# Fitting a two-helix minibinder to a cell wall ligase

The starting design is a 66-residue minibinder that lays two helices against UDP-N-acetylmuramoyl-L-alanyl-D-glutamate--2,6-diaminopimelate ligase from Eubacteriales. All structures and binding outcomes here are computational estimates, and none has been measured.

Target sequence: MELVPISKKFTILLDYAHNEVSTESLLTTLRAYKPHRLVVVFGCGGNRSKLRRYGMGEICAKMADFSILTEDNNRFEKVEDILADIRVGMNKGNPDAKFVEIPDRLDALHYAVDHAQEGDLIAVIGKGHETYRDREGVKTPFLERELLEEYAQQIGLE

Starting binder: MEEELDELEEEFLEAMQLAFHAFLREAIAGGFDLEELSEYFKLFNEFFEEFKEFFEEFKREVLESQ

The predicted pose of the binder on its target:
């Protein structure tokens, strides 16, 4: 778990949580701070069990106020197919769940910052301190702390 | 065998996260704010990453000893 102190108005943190059990535990813990909204940015890996996708969707739909569904390490799967499976879990967990789907994770991080409300707690989960993004077996640099800090600087975030 | 070791690693990492969350819940109840807890996040992250590296070495040794 890592705080990314890019604003005084809202809190954003990175965490390794990437399964239902650890995500439920994380979100339960963060609720104790009584944020304005608990927002989750997450995806699921490609070429991995679909059960995790359904479970992650279900728990985030139940426990987050708003979810941003995006890519993680897609590997050899299409991100759209992964998101569709997560959506099944979202609808099962809460048919009225509020969420958006943003396939590109950098765009998802920007969206989270751009639409953050005062007092929000945003948990960006799954990658933790991981330094790469895997698309079609190609790992490219992707360090979320730096990307968020760079974006905050670019837009003059306080 | 490799799948079993990967599942075991996941179980260890999950248990470490749950234990840390239990610590955080107690600290929050004790009145600590997120900024005060950020140094504990760093310490846990270092321990967490060192464990992952150690487990990868353990896994390699087990698979090589087949």
């Amino acid at each position: 778990m890592e705080l990314v102190p890019i604003s005084k108005k809202f809190t954003i943190l990175l965490d390794y949580a990437h399964n239902e059990v650890s995500t439920e535990s994380l979100l339960t813990t963060l609720r104790a701070y009584k944020p304005h909204r608990l927002v989750v940015v997450f995806g699921c890996g490609g070429n991995r069990s679909k059960l995790r996708r359904y479970g992650m969707g279900e728990i985030c739909a139940k426990m987050a106020d708003f979810s941003i569904l995006t890519e993680d390490n897609n590997r050899f799967e299409k991100v759209e197919d992964i998101l569709a499976d997560i959506r099944v879990g979202m609808n099962k967990g809460n048919p009225d769940a509020k969420f958006v789907e943003i396939p590109d994770r950098l765009d998802a991080l920007h969206y989270a910052v751009d639409h953050a409300q005062e007092g929000d707690l945003i948990a960006v989960i799954g990658k933790g301190h991981e330094t790469y993004r895997d698309r079609e077996g190609v790992k490219t640099p992707f360090l979320e702390r730096e990307l968020l800090e760079e974006y905050a600087q670019q837009i003059g975030l306080e | 065998m490799e799948e079993e070791l990967d599942e075991l690693e996941e179980e260890f990492l999950e248990a470490m996260q749950l234990a840390f969350h239990a610590f955080l819940r107690e600290a929050i109840a004790g009145g600590f704010d997120l900024e005060e807890l950020s140094e504990y996040f760093k310490l846990f992250n270092e321990f967490f990453e060192e464990f992952k590296e150690f487990f990868e070495e353990f896994k390699r040794e087990v698979l090589e000893s087949q």

On the binder's first helix, Glu10, Leu13, Glu14 and Gln17 meet a target loop running from Tyr16 to Asn19. Binder Leu18, His21, Leu24, Arg25 and Ile28 then follow a target helix from Val21 to Tyr33. On the second helix, Leu34 and Phe41 lie by the target's N-terminal segment, Asn45 hydrogen-bonds to target His129 and the Met1 backbone, and Phe48 rests on target Tyr16.

## Along the target helix and its neighboring loops

Under I28R/D33S, predicted binding is far worse than for the starting design. Binder Ile28 had rested against target Ala32 and Tyr33, with Asp33 grazing the same tyrosine. The mutant cannot be placed reliably, so its contacts offer no explanation.

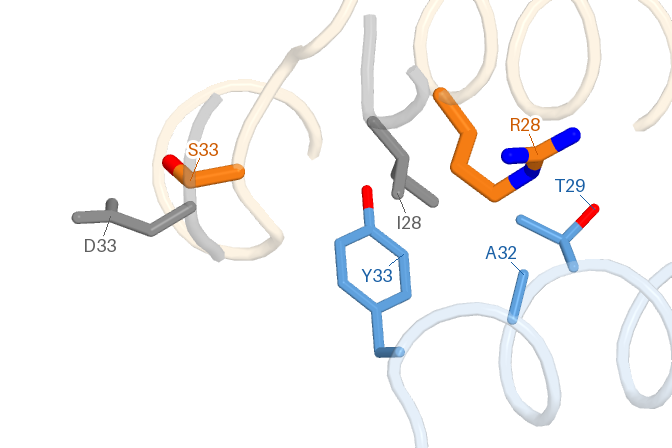
I28R/D33S near target Thr29, Ala32 and Tyr33, with old side chains gray, new ones orange and target residues blue. Throughout, dashed lines are the polar contacts of just the one model drawn; the text follows the consensus of the predictions, so the two can differ.

If H21Y/I28R is made, binding is likely to be much poorer. Binder His21 had hydrogen-bonded to target Ser25 and touched Leu26, and again no dependable binding arrangement emerges. Both mutants so far share Arg28, but neither tests it alone.

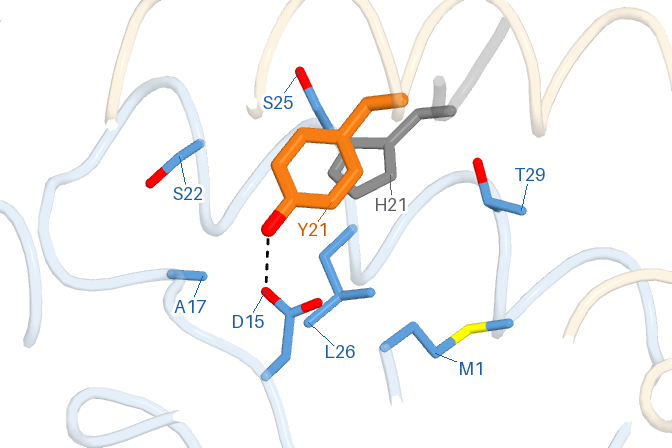
H21Y among target Asp15, Ser22, Ser25, Leu26 and Thr29.

Once L24W/R25L is made, the binder is expected to grip about as tightly as the running best, still the starting design. Binder Trp24 keeps leucine's contacts with target Met1 and Thr29, reaches Leu26 and Leu30, and hydrogen-bonds to Tyr33. Binder Leu25 gives up arginine's hydrogen bond to target Thr29, so gains and losses may cancel. Neither substitution is kept.

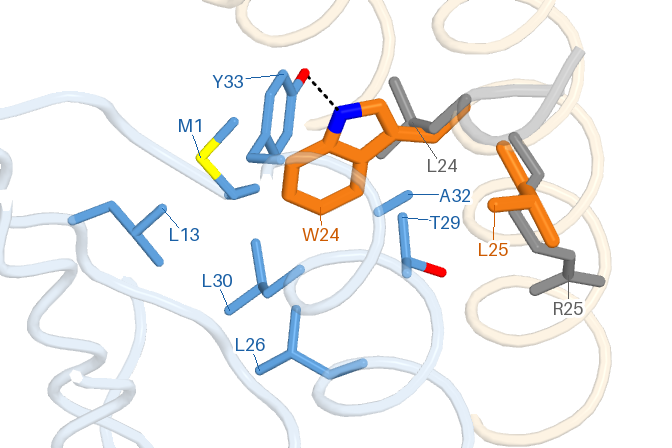
L24W/R25L beside target Met1, Leu26, Thr29, Leu30 and Tyr33.

The next change is E10K/N45W/K52W, and its predicted effect is a far looser hold. Binder Glu10 had hydrogen-bonded to target His18, Asn45 had bridged target Met1 and His129, and Lys52 had brushed target Tyr16. The reversed charge or the bulky rings could be responsible, but the modelled complex is too uncertain to tell.

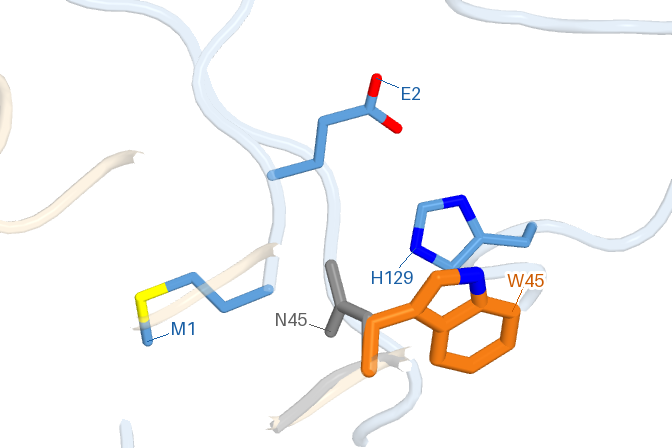
N45W laid onto the earlier design's pose, near target Met1, Glu2 and His129.

After L13K/R25Y/F48Y, predicted affinity is level with the running best, which stays. Binder Lys13 loses leucine's contact with target Tyr16, although Tyr48 stays on that ring and Gln17 joins it. Binder Tyr25 lies against target Thr29 and Ala32, trading a hydrogen bond for broader packing.

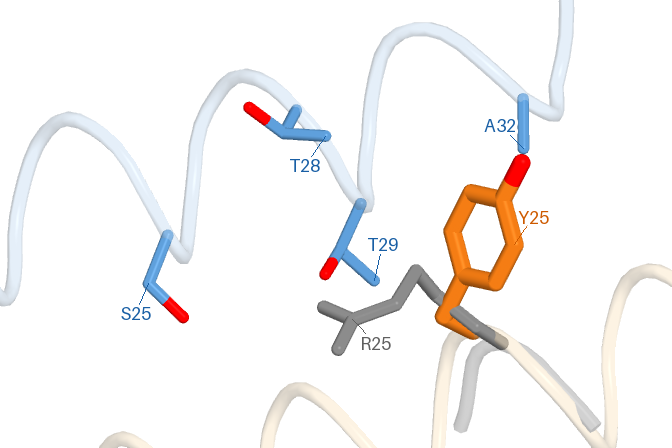
R25Y beside target Ser25, Thr28, Thr29 and Ala32.

Following E10P/I28V/D33P, the modelled complex shows severely impaired binding. Binder Val28 retains isoleucine's partners and position 33 stays peripheral, but Pro10 loses the bond to target His18. Binder Leu13 and Gln17 also lose their original contacts with that loop. Proline lacks the backbone hydrogen a helix needs, so it may distort this stretch.

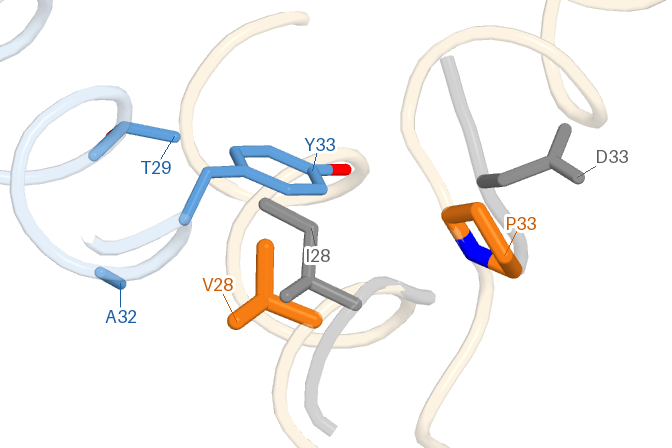
I28V/D33P near target Thr29, Ala32 and Tyr33.

Under R25F/F41Y, predicted binding is essentially unaffected, and the starting design stays. Binder Phe25 spreads across target Thr28, Thr29 and Ala32 without arginine's hydrogen bond, while Tyr41 meets target Met1 and Leu3 as phenylalanine did. Position 25 seems to accept varied side chains that cover target Thr29.

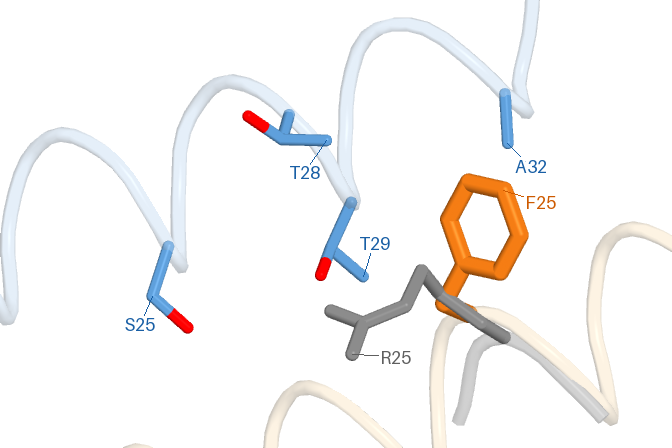
R25F beside target Ser25, Thr28, Thr29 and Ala32.

## The ends of the interface, at target Asn19 and Tyr33

If E14T/I28R is made, binding is likely to be better, and this mutant becomes the running best. Binder Thr14 preserves the hydrogen bond to target Asn19 and the packing on Val21 with a shorter, neutral side chain. Binder Arg28 still covers target Ala32 and Tyr33 and adds a hydrogen bond to the Ala32 backbone. Further bonds join binder Glu10 to target Asn19, and the binder's Leu24 backbone to target Tyr33. Since Arg28 also appears in two much poorer mutants, its value apparently depends on its company.

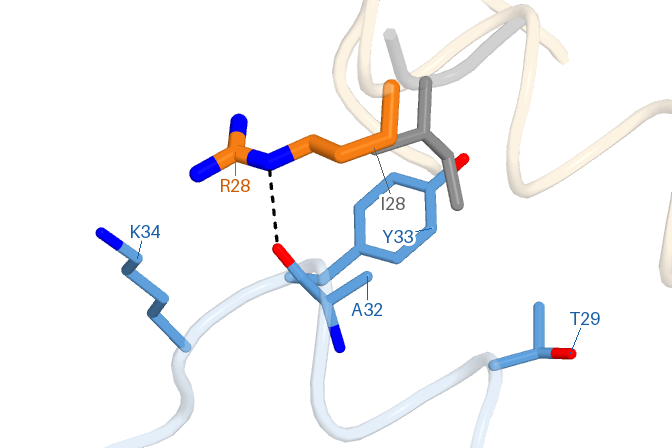
I28R near target Thr29, Ala32, Tyr33 and Lys34.

Once T14N/L34R is made, the binder is expected to grip far more loosely than the new running best. The mutant replaces Thr14 at target Asn19, along with Leu34, which had nestled among target Leu3, Tyr33 and Leu121. A charge may suit that greasy patch poorly, though there is no trustworthy structure to check.

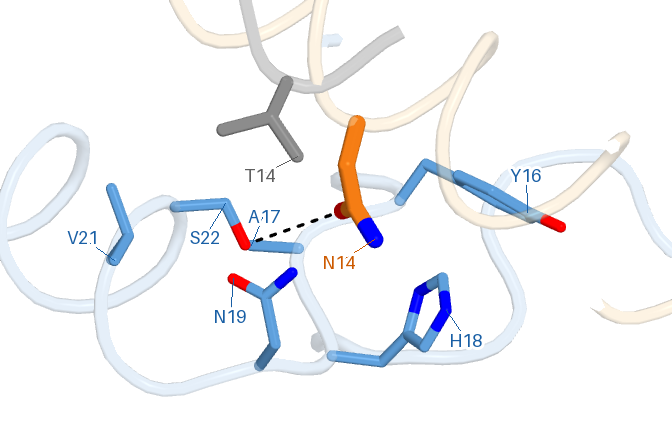
T14N near target His18, Asn19, Val21 and Ser22.

With the change Q17L/E64A, the computed hold is neither tighter nor looser, and the pair is dropped. Binder Leu17 exchanges glutamine's hydrogen bond to the target Ala17 backbone for packing against Tyr16 and Ser22, seemingly an even trade. Binder position 64 has no lasting contact in either form.

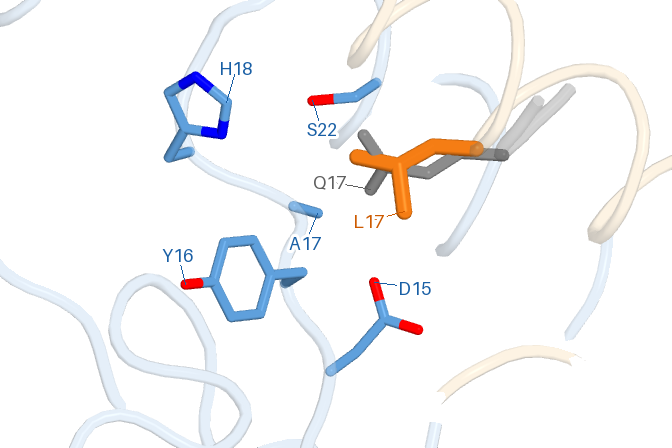
Q17L near target Tyr16, Ala17 and Ser22.

After L34M/F48I, the binder shows a predicted loss in affinity relative to the running best. Binder Met34 keeps leucine's partners and also reaches the target's Leu13. Binder Ile48, however, falls away from target Tyr16, and Lys52 now leans on that ring. Losing the aromatic pairing is a plausible cause, since the earlier mutant with Tyr48 kept it and fared no worse.

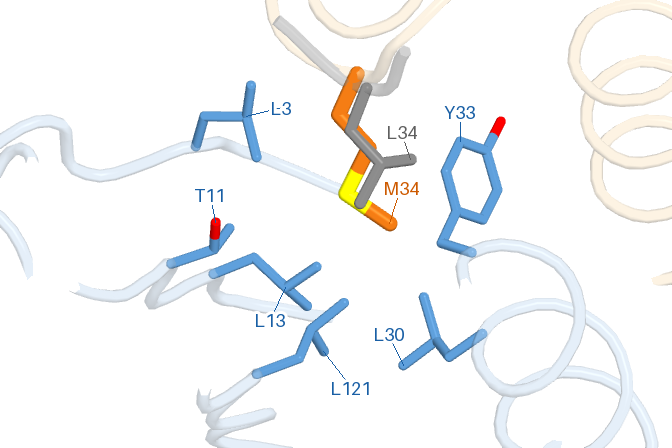
L34M among target Leu3, Leu13, Tyr33 and Leu121.

## Around target Met1 and Asp15

Following F20L/R28Y/F41M, the modelled complex shows greatly impaired binding. Binder Leu20 still only skims target Met1, Tyr28 reproduces arginine's contacts, and Met41 stays on target Met1 and Leu3. Elsewhere, binder His21 leaves target Thr29 and binder Asn45 loses its bond to target His129. These modest shifts do not readily explain so large a drop.

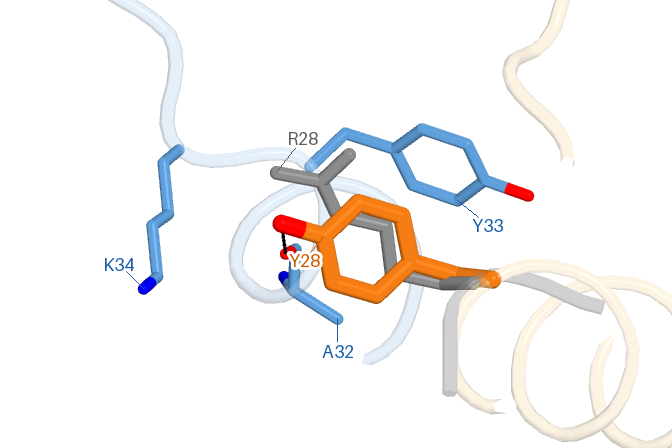
R28Y beside target Ala32, Tyr33 and Lys34.

Under H21Y/F41I, predicted binding is better, and both substitutions join the running best. Binder Tyr21 gives up histidine's hydrogen bond to target Ser25 but reaches farther to bond with Asp15, while packing against Asp15, Ser22, Ser25, Leu26 and Thr29. Its hydroxyl is a natural donor for a carboxylate, and binder Arg25 takes over the bond to target Ser25. Binder Ile41 keeps phenylalanine's partners. Tyr21 and Arg28 together fared much worse on the starting design, so the surrounding sequence seems to matter.

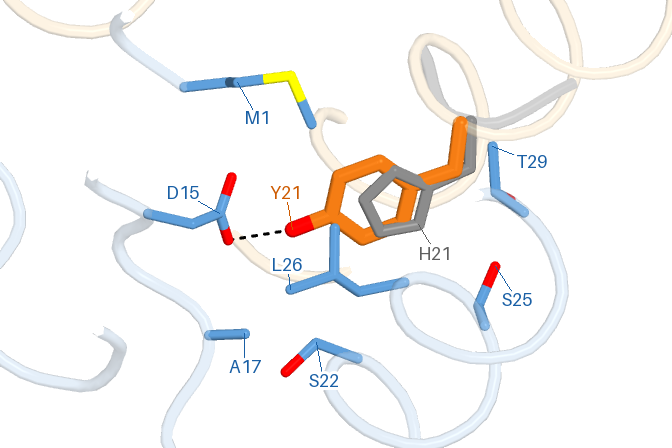
H21Y with target Met1, Asp15, Ser22, Ser25, Leu26 and Thr29.

If F20N/Y21R is made, binding is likely to be poorer. Binder Arg21 forms a salt bridge with target Asp15 and hydrogen-bonds to Ser22, but lacks tyrosine's packing against both. Binder Asn20 abandons target Met1, on which Phe20 had settled. The new polar bonds may not repay the lost packing and the cost of removing water from charged groups.

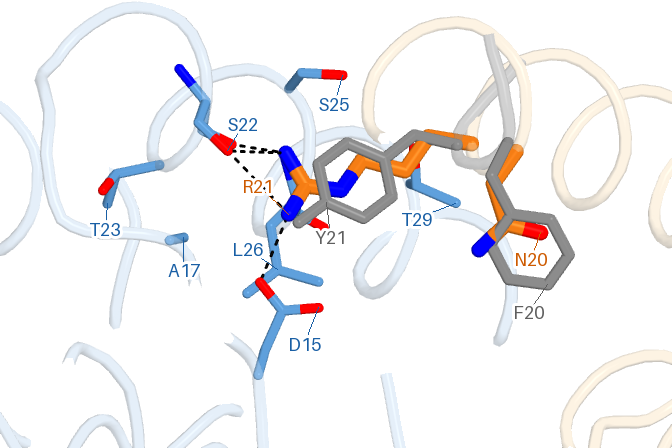
F20N/Y21R with target Asp15, Ser22, Ser25, Leu26 and Thr29.

## Beside target Tyr16 and His129

Once L13Q/G30A/E49Q is made, the binder is expected to grip about as tightly as the running best, which is retained. Binder Gln13 rests on target Tyr16 and binder Gln49 on target His129, just as their predecessors did. Binder position 30 stays clear of the target.

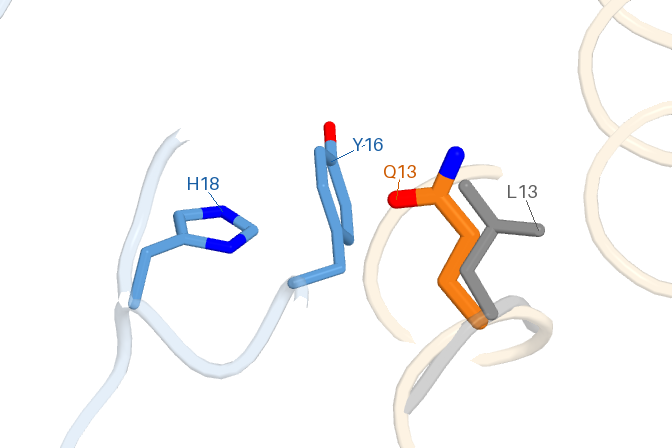
L13Q near target Tyr16 and His18.

The change F12I/D33T/E49N gives a tighter predicted hold and is carried forward. Binder Asn49 keeps glutamate's packing on target His129 and adds a hydrogen bond, while binder Asn45 lets go of that histidine. As before, binder position 12 makes no lasting contact and position 33 only grazes target Tyr33. The new bond is a plausible contributor, but no mutant isolates it.

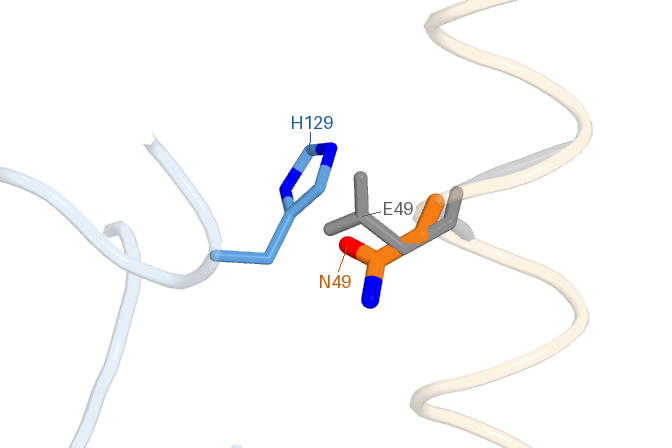
E49N beside target His129.

## What this target wants from a binder

The best design overall carries F12I/E14T/H21Y/I28R/D33T/F41I/E49N and is predicted to bind far better than the start, with a confidently modelled interface.

Final binder: MEEELDELEEEILTAMQLAFYAFLREARAGGFTLEELSEYIKLFNEFFNEFKEFFEEFKREVLESQ

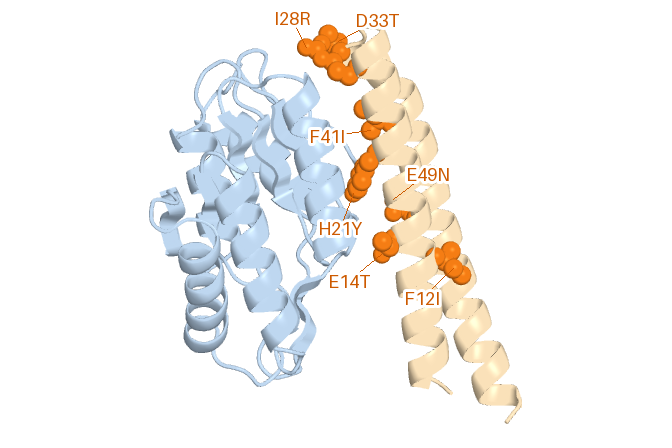
The final complex, with the target pale blue, the binder pale orange and side chains that differ from the start as orange spheres.

The predictions favor side chains that pack and hydrogen-bond at once. At the center, binder Tyr21 covers the target helix and reaches Asp15. Around it, binder Thr14 engages target Asn19 and Val21, Arg28 holds target Ala32 and Tyr33, and Asn49 meets target His129. Each arrived with other substitutions, so the evidence supports the combination. Binder Glu10 adds a hydrogen bond to target Asn19 and a salt bridge to Arg52.

They also favor hydrophobic residues at binder positions 20, 24, 34 and 41, facing target Met1, Leu3 and Tyr33, and an aromatic ring at 48 against target Tyr16. Binder positions 13, 17 and 25 appear more forgiving.

Judging from mutants with several substitutions each, the predictions argue against proline or lysine at binder position 10, arginine at 21 or 34, tryptophan at 45 or 52, and removing the rings at 20 or 48. Added contacts alone, such as those of binder Trp24, do not guarantee better predicted binding.